# Antibody variants against a MerR-family regulator

We start with an antibody Fv that sits on a largely helical face of its target, a MerR-family DNA-binding transcriptional regulator from Actinomycetes. Nothing here is measured in a lab: structures and outcomes are all computed predictions.

Target sequence: MGEVMQIGEVATRTELSLRSLRHWEEVGLLKPSGRTEGGFRLYTEADVDKILVIRRMKPLGFSIDEMKAVMSDLEVLDDPATDAAGRAASRERLVAVESDAEERRARLARQLEMADEFIGLLSARRT

Starting design: VH: QVQLVQSGAEVKKPGASVKVSCKAFGYIFTDYAIHWVRQAPGQGLEWVGWIRPSKGNTNYAQKFQGRVTMTRDTSISTAYMELSRLRSDDTAVYYCARYRQYLGYLDIWGQGTMVTVSS VL: DIQMTQSPSSVSASVGDRVTIACRASESIGYALNWYQQRPGKAPQLLIYAARSLHSGVPSRFSGSGSGTDFTLTINSLQPEDFATYYCQQYDATPFTFGGGTKLEIK

This is the structural model for those sequences.
Amino acid sequence: MGEVMQIGEVATRTELSLRSLRHWEEVGLLKPSGRTEGGFRLYTEADVDKILVIRRMKPLGFSIDEMKAVMSDLEVLDDPATDAAGRAASRERLVAVESDAEERRARLARQLEMADEFIGLLSARRT
Amino acid sequence: QVQLVQSGAEVKKPGASVKVSCKAFGYIFTDYAIHWVRQAPGQGLEWVGWIRPSKGNTNYAQKFQGRVTMTRDTSISTAYMELSRLRSDDTAVYYCARYRQYLGYLDIWGQGTMVTVSS
Amino acid sequence: DIQMTQSPSSVSASVGDRVTIACRASESIGYALNWYQQRPGKAPQLLIYAARSLHSGVPSRFSGSGSGTDFTLTINSLQPEDFATYYCQQYDATPFTFGGGTKLEIK
Repeated sequence: MGEVMQIGEVATRTELSLRSLRHWEEVGLLKPSGRTEGGFRLYTEADVDKILVIRRMKPLGFSIDEMKAVMSDLEVLDDPATDAAGRAASRERLVAVESDAEERRARLARQLEMADEFIGLLSARRT
Repeated sequence: QVQLVQSGAEVKKPGASVKVSCKAFGYIFTDYAIHWVRQAPGQGLEWVGWIRPSKGNTNYAQKFQGRVTMTRDTSISTAYMELSRLRSDDTAVYYCARYRQYLGYLDIWGQGTMVTVSS
Repeated sequence: DIQMTQSPSSVSASVGDRVTIACRASESIGYALNWYQQRPGKAPQLLIYAARSLHSGVPSRFSGSGSGTDFTLTINSLQPEDFATYYCQQYDATPFTFGGGTKLEIK
């Protein structure tokens, strides 16, 4: 049958809370691949891969709607049924997202540098 | 346990064909592409192509276009690579590997299949 | 096709040394670069993906850096198990191409 997981194992593997995973489902960011006969959510390794992409966008400050747009474009590129024009449009949008992500990463790097300086100032005062 | 298990070593003459199998265990076979990568003795890695098991669509490196055919049988979670009109410079270990398309890497590799082409 | 040039082709080093391996792409590939380790007679294993990210279970003595065309794998404080061949690989465009490899040998 292949490897499927319930939400508890997914939370452990992704280092996310159950609350976060349920919230992402509620807002349409995340969709489990299936359900048991009892109605429990089933996730695949591929679903976990998608969750890990979403988790990496959070520290960069992407909104829910921005994250949904990124995930939608990634799914277009994954779907062999999508026509060439649709794939090209999704690639173009993802190139823009990469540029935006790099700018956000640069801001975080500067913030980290400022935090390091402050901690260093405190350590110097302590000695 | 997630793994890819390949068929055994093959010895072929020039002009023949070889078909290597790659059976998947422990994951949903149709969720990931299978890439094929070869390595001639003492040489580096060379990408041959990929197959997506869900629809059976493929992408081949231009060097192999017209000589390679990748197929799969989803009922037994097995991918195949067939290389025709073999030459001595096709002698290599042929690997299959699972591609994590959202993460961009090959995470599980088969053990490799040695194909020797000699007269 | 995007050509990947690796240097050096081999390096001899001792346990505890720091080693740096370079990889250059013939055109910009952004961050779409992986590093693999291969022991003799074994399949390659992923070390680093997306130029800088450590794969699960990879020791922190491994690090990757770079973007665009120039990339580096660094191994701090070599261990006996690190003596292997290392390959970079781009995944920006098909065909996915590999560098020629760098063989790391014990001095």

Numbering runs sequentially along each chain. Heavy-chain Arg98, Arg100 and Arg52 form salt bridges with target Glu45, Asp49 and Asp78, respectively. The heavy-chain loop CDR-H1 lies by target Thr44 and Ala46, while CDR-H2 reaches target Pro80. Light-chain Tyr31 and Tyr49 add hydrogen bonds. Each variant is built on, and compared with, the best design so far, which we call the template.

Variant 1. Heavy-chain Gly26Asn adds a side chain to a CDR-H1 glycine that just grazes target Glu3. The modelled interaction gets much weaker, and no reliable pose emerges. With so little contact to lose, the likely reason is that the loop needs glycine's backbone freedom.

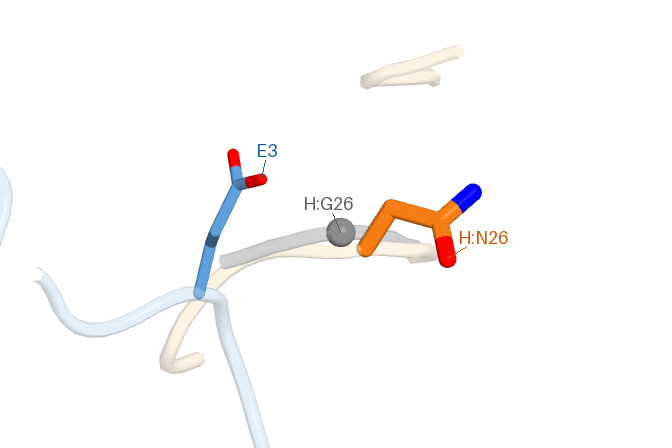
Heavy-chain Gly26Asn beside target Glu3, with the old residue in gray, the new in orange and the target in blue. The close-ups each come from a single predicted structure, whose polar contacts are dashed; the text goes by what most predictions agree on, which may be fewer bonds.

Variant 2. We combine heavy-chain Arg100Asn + light-chain Tyr49Glu. The arginine pairs with target Asp49, and the framework tyrosine hydrogen-bonds to target Arg56. The result is a weaker modelled interaction, with an uncertain pose. Losing the salt bridge is a plausible cause, though the edits are not separated.

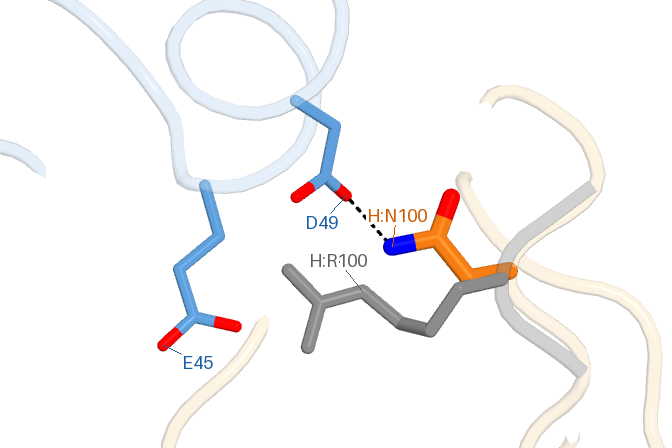
Heavy-chain Arg100Asn with target Glu45 and Asp49.

Variant 3. Heavy-chain Ile28Glu + Asp31Lys + Tyr102Asp changes three packing residues. The isoleucine rests on target Thr44, the aspartate on target Ala46, and the CDR-H3 tyrosine on target Lys50, Leu74 and Asp78. In the model, the interaction weakens sharply. The new contacts are unclear, but an aspartate near target Asp78 could replace packing with repulsion.

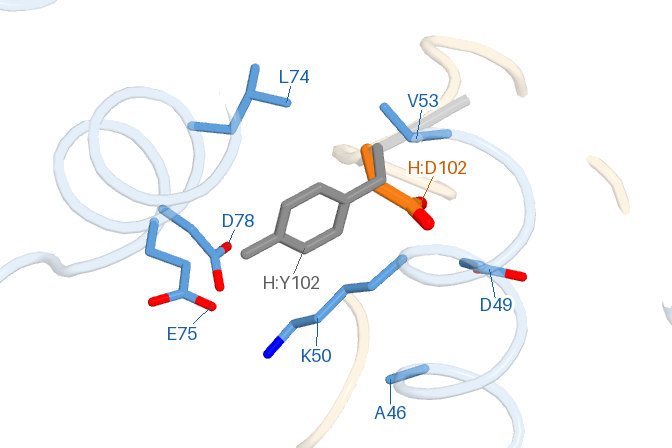
Heavy-chain Tyr102Asp, overlaid on the template's pose, near target Lys50, Leu74 and Asp78.

Variant 4. Heavy-chain Tyr102Asn changes only that tyrosine, on target Lys50, Leu74 and Asp78. The modelled interaction is far weaker, and the antibody cannot be placed reliably. A small, polar amide probably cannot cover the surface that the ring covers.

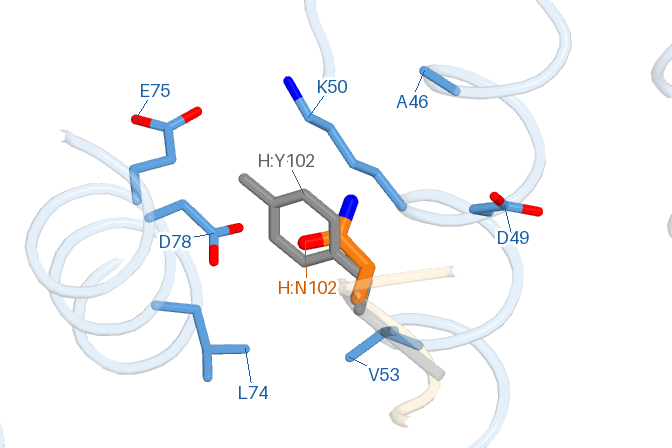
Heavy-chain Tyr102Asn among target Lys50, Val53, Leu74 and Asp78.

Variant 5. Back in CDR-H1, heavy-chain Tyr27Ser replaces a ring that brushes target Glu3 and Glu45. This weakens the modelled interaction and leaves the pose in doubt. Such faint contacts hardly explain the loss; perhaps a large side chain supports the loop.

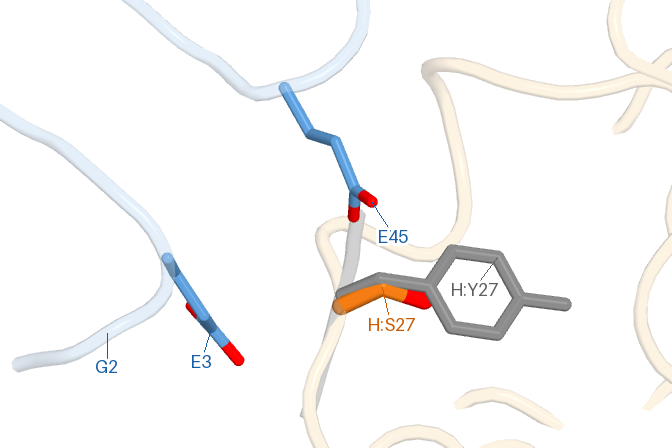
Heavy-chain Tyr27Ser near target Gly2, Glu3 and Glu45.

Variant 6. Next comes heavy-chain Tyr32His + Arg52His. The tyrosine hydrogen-bonds to target Asp49 and the Ala46 backbone, while the arginine holds both side chain and backbone of target Asp78. The modelled interaction becomes much weaker, with no dependable pose. Histidine, shorter and mostly neutral, may fall short at either site.

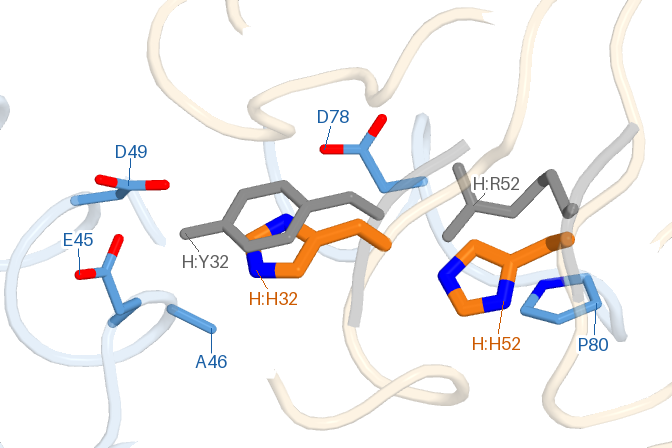
Heavy-chain Tyr32His + Arg52His with target Ala46, Asp49 and Asp78.

Variant 7. Heavy-chain Arg98Thr + Tyr102Phe replaces the partner of target Glu45 and takes the hydroxyl off the ring lying against target Leu74. We get a far weaker modelled interaction and no trustworthy contacts. Since phenylalanine keeps the ring, the lost charge is a suspect, but the hydroxyl may matter too.

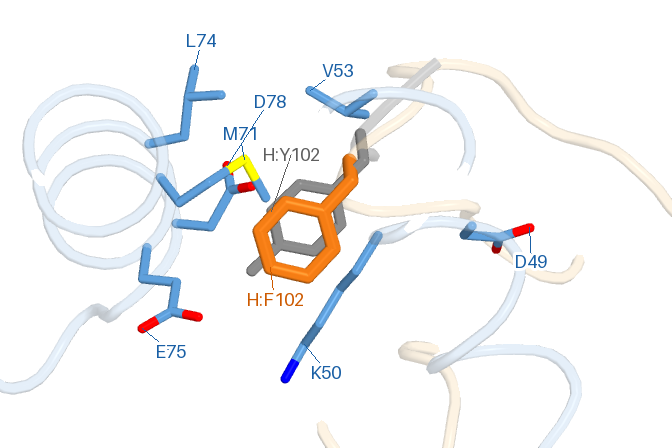
Heavy-chain Tyr102Phe with target Lys50, Leu74 and Asp78.

Variant 8. Heavy-chain Tyr32His + Arg100Leu + Tyr102Trp alters two polar partners of target Asp49, along with the ring on target Lys50, Leu74 and Asp78. The modelled interaction weakens greatly, and the pose is unresolved. An unpartnered target aspartate or crowding by tryptophan could each contribute.

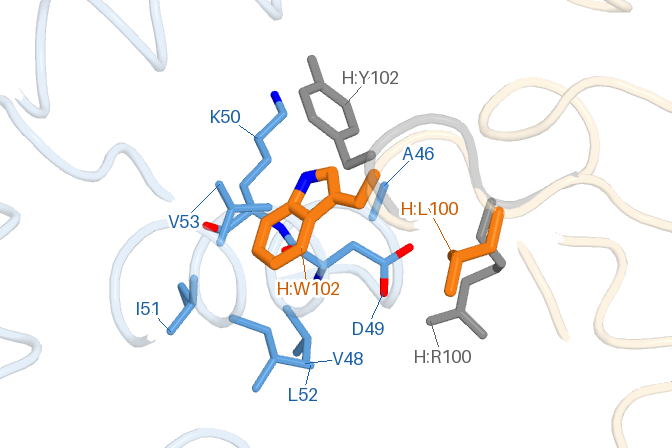
Heavy-chain Arg100Leu + Tyr102Trp, overlaid on the template's pose, near target Asp49, Lys50 and Val53.

Variant 9. Heavy-chain Tyr27Arg revisits the ring that skims target Glu3 and Glu45. The modelled interaction is about unchanged, so the template stays. The arginine bridges to target Glu45 but approaches the like charge of target Arg13, and heavy-chain Arg98 loses its own bridge to that glutamate. Gains and losses seem to cancel.

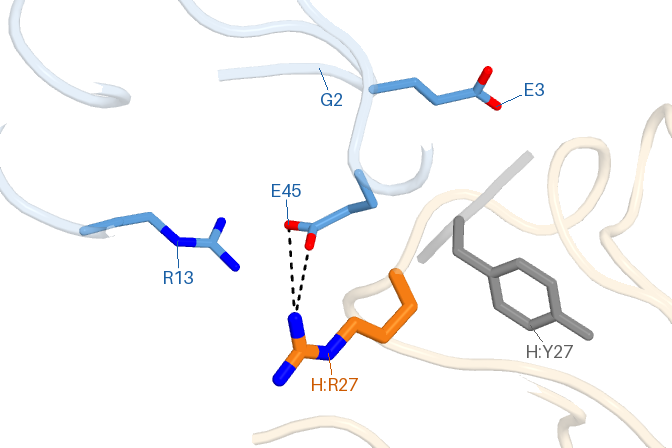
Heavy-chain Tyr27Arg with target Glu3, Arg13 and Glu45.

Variant 10. In heavy-chain Asn57Asp + Gln101Phe + Tyr102Leu, the old asparagine touches target Pro80, the glutamine hydrogen-bonds to target Asp78, and the tyrosine packs alongside. The modelled interaction gets weaker. Without a clear pose, we can only suspect the lost hydrogen bond, the lost tyrosine ring or the added acid near an acidic patch.

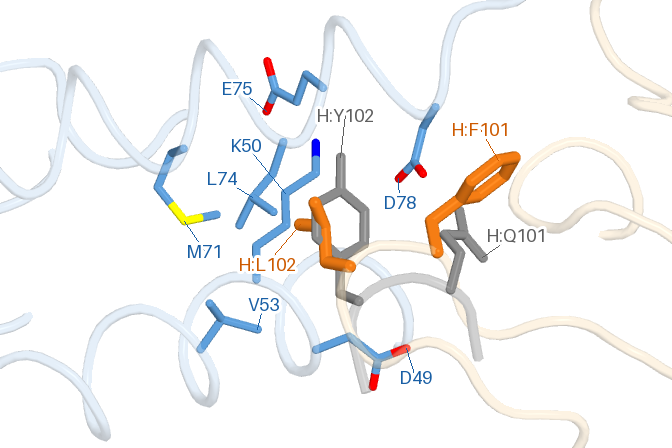
Heavy-chain Gln101Phe + Tyr102Leu with target Lys50, Leu74 and Asp78.

Variant 11. Now take heavy-chain Gly26Val + heavy-chain Asp31Leu + light-chain Tyr31Trp. The old residues respectively graze target Glu3, rest on target Ala46 and hydrogen-bond to target Glu102. The modelled interaction comes out much weaker, its geometry uncertain. Given variant 1, losing the glycine might suffice, although the other edits may add to it.

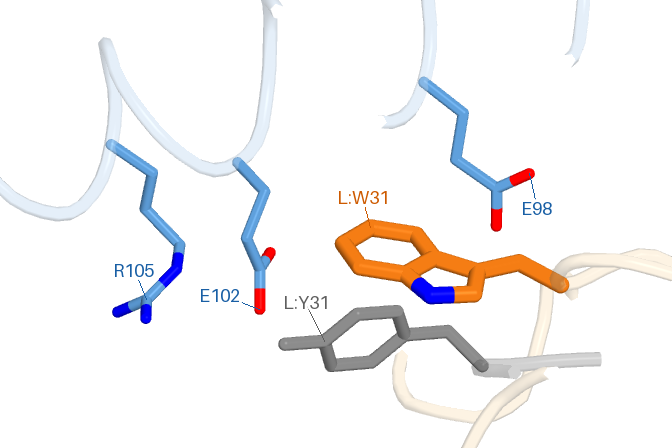
Light-chain Tyr31Trp near target Glu98, Glu102 and Arg105.

Variant 12. Heavy-chain Tyr27Trp + Asp31Ala + Tyr102Asp changes a faint contact with target Glu3 and Glu45, the packing on target Ala46, and the ring against target Leu74. Again the modelled interaction is much weaker, with no settled pose. As in variants 3 and 4, losing heavy-chain Tyr102 is a likely contributor.

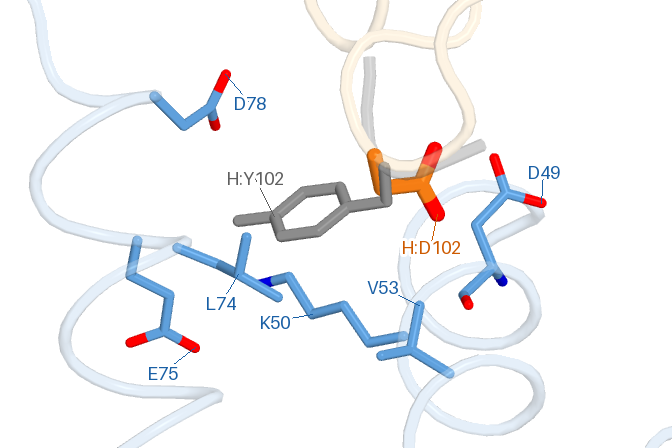
Heavy-chain Tyr102Asp, overlaid on the template's pose, with target Lys50, Leu74 and Asp78.

Variant 13. Heavy-chain Ile28Thr shrinks the residue lying on target Thr44. The modelled interaction holds roughly steady, and the edit is not kept. Threonine only brushes target Gly2, which suggests that the isoleucine's packing is dispensable.

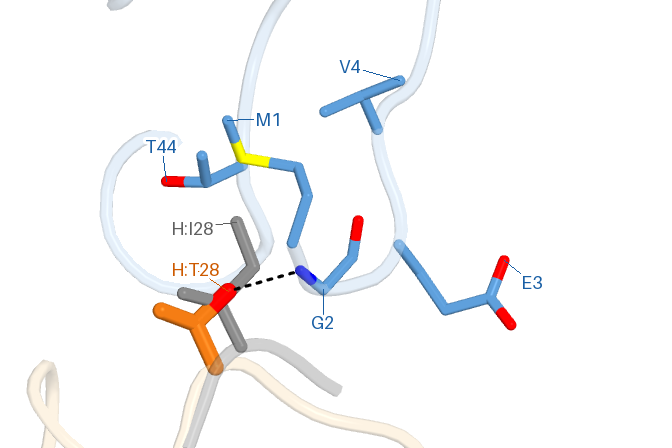
Heavy-chain Ile28Thr near target Gly2 and Thr44.

Variant 14. Heavy-chain Asp31Ser replaces the acid resting on target Ala46. The modelled interaction gets stronger, and this becomes the template. Serine makes only glancing contact with target Thr44 and Ala46. Elsewhere, heavy-chain Trp50 settles against target Asp78, Asp79 and Pro80, while target Asp78 loses its salt bridge to heavy-chain Arg52 and its hydrogen bond to heavy-chain Gln101. The serine's own contacts do not explain the gain, which may come from this rearrangement.

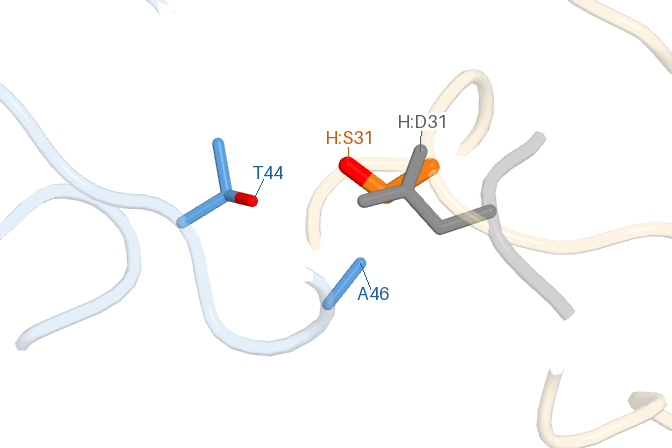
Heavy-chain Asp31Ser with target Thr44 and Ala46.

Variant 15. Here we have heavy-chain Ser31Glu + heavy-chain Lys55Trp + light-chain Tyr49Glu. In the template, the serine skims target Thr44 and Ala46, the lysine has no consistent contact, and the tyrosine just reaches target Arg56. The modelled interaction strengthens, and all three edits are carried forward. Heavy-chain Glu31 hydrogen-bonds to target Thr44 and packs against it and Ala46. Heavy-chain Trp55 covers target Pro80 and Ala81, and light-chain Glu49 forms a salt bridge with target Arg56. The pose shifts, releasing heavy-chain Trp50 and restoring the heavy-chain Arg52 bridge. Longer reach, nonpolar packing and charge pairing may all help. The same light-chain edit appears in variant 2, which points to heavy-chain Arg100Asn as the likelier problem there.

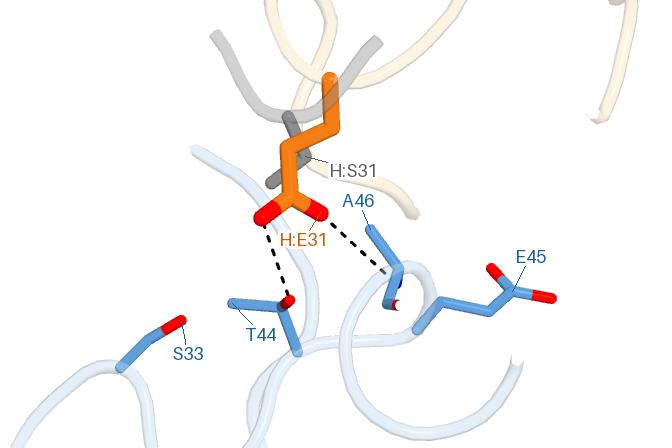
Heavy-chain Ser31Glu with target Thr44, Glu45 and Ala46.

Variant 16. Heavy-chain Tyr27Gln + Glu31Ser + Tyr32Gly reworks CDR-H1. The first tyrosine grazes target Gly2, Glu3 and Glu45, the glutamate bonds to target Thr44, and the second tyrosine packs and hydrogen-bonds across target Glu45, Ala46 and Asp49. A much weaker modelled interaction follows, without a reliable pose, and the template stands. Serine is tolerated in variant 14, so stripping away heavy-chain Tyr32 is the leading suspect.

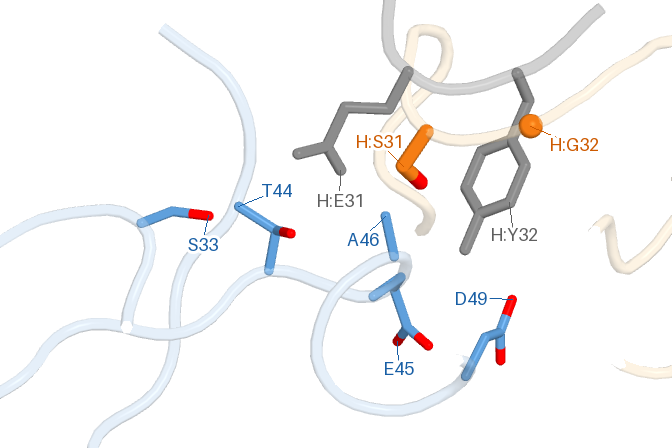
Heavy-chain Glu31Ser + Tyr32Gly with target Thr44, Glu45, Ala46 and Asp49.

Variant 17. Heavy-chain Leu106Phe + light-chain Asp92Arg changes a CDR-H3 leucine with no stable target contact and a CDR-L3 aspartate that brushes target Arg91. The modelled interaction grows stronger, and both edits join the template. The new arginine pairs with target Glu98, and light-chain Tyr31 gains packing on target Glu102. That salt bridge is a plausible reason, though the phenylalanine, still without steady target contact, could help by shaping its loop.

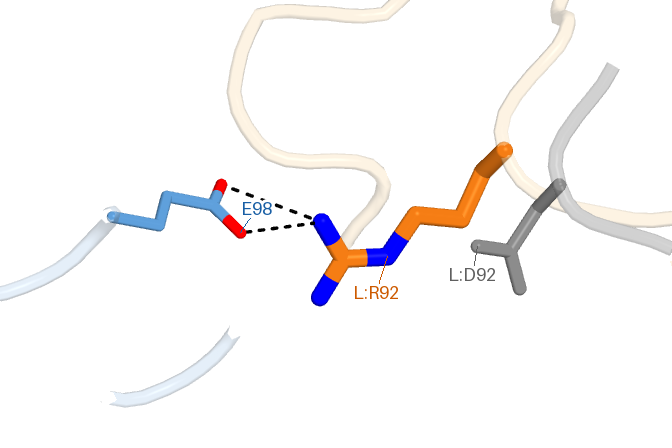
Light-chain Asp92Arg with target Glu98.

Variant 17 is the best design overall, with a confidently predicted interface and a far stronger modelled interaction than the start. Relative to the start, it carries heavy-chain Asp31Glu + Lys55Trp + Leu106Phe and light-chain Tyr49Glu + Asp92Arg.

Final design: VH: QVQLVQSGAEVKKPGASVKVSCKAFGYIFTEYAIHWVRQAPGQGLEWVGWIRPSWGNTNYAQKFQGRVTMTRDTSISTAYMELSRLRSDDTAVYYCARYRQYLGYFDIWGQGTMVTVSS VL: DIQMTQSPSSVSASVGDRVTIACRASESIGYALNWYQQRPGKAPQLLIEAARSLHSGVPSRFSGSGSGTDFTLTINSLQPEDFATYYCQQYRATPFTFGGGTKLEIK

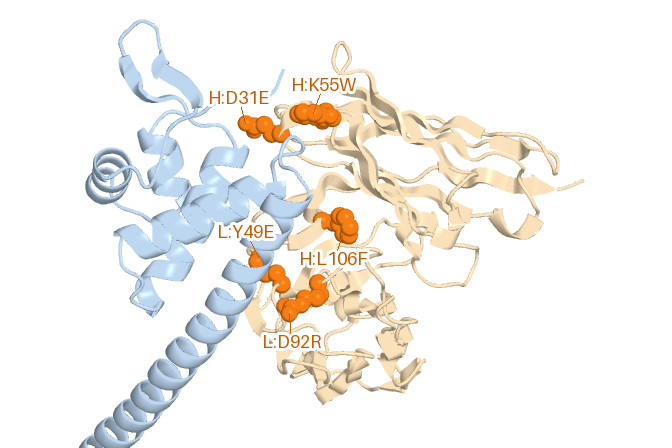
The final complex, with the target pale blue, the antibody pale orange and side chains that differ from the start as orange spheres.

So what does this target want? The predictions favor two heavy-chain tyrosines at the core: Tyr102 against target Lys50, Val53, Leu74, Glu75 and Asp78, and Tyr32 across target Glu45, Ala46 and Asp49. Around them, they favor heavy-chain arginines at 52, 98 and 100, facing target Asp78, Glu45 and Asp49. Of these five positions, only 102 is tested alone.

At the rim, the predictions favor serine or glutamate at heavy-chain 31, tryptophan at heavy-chain 55 over target Pro80, and complementary charges: light-chain Glu49 for target Arg56 and light-chain Arg92 for target Glu98. Apart from the serine, these preferences rest on grouped edits. The changes to avoid, by the same predictions, are replacing heavy-chain Gly26, putting a small residue at heavy-chain 27, and giving up the core tyrosines or arginines.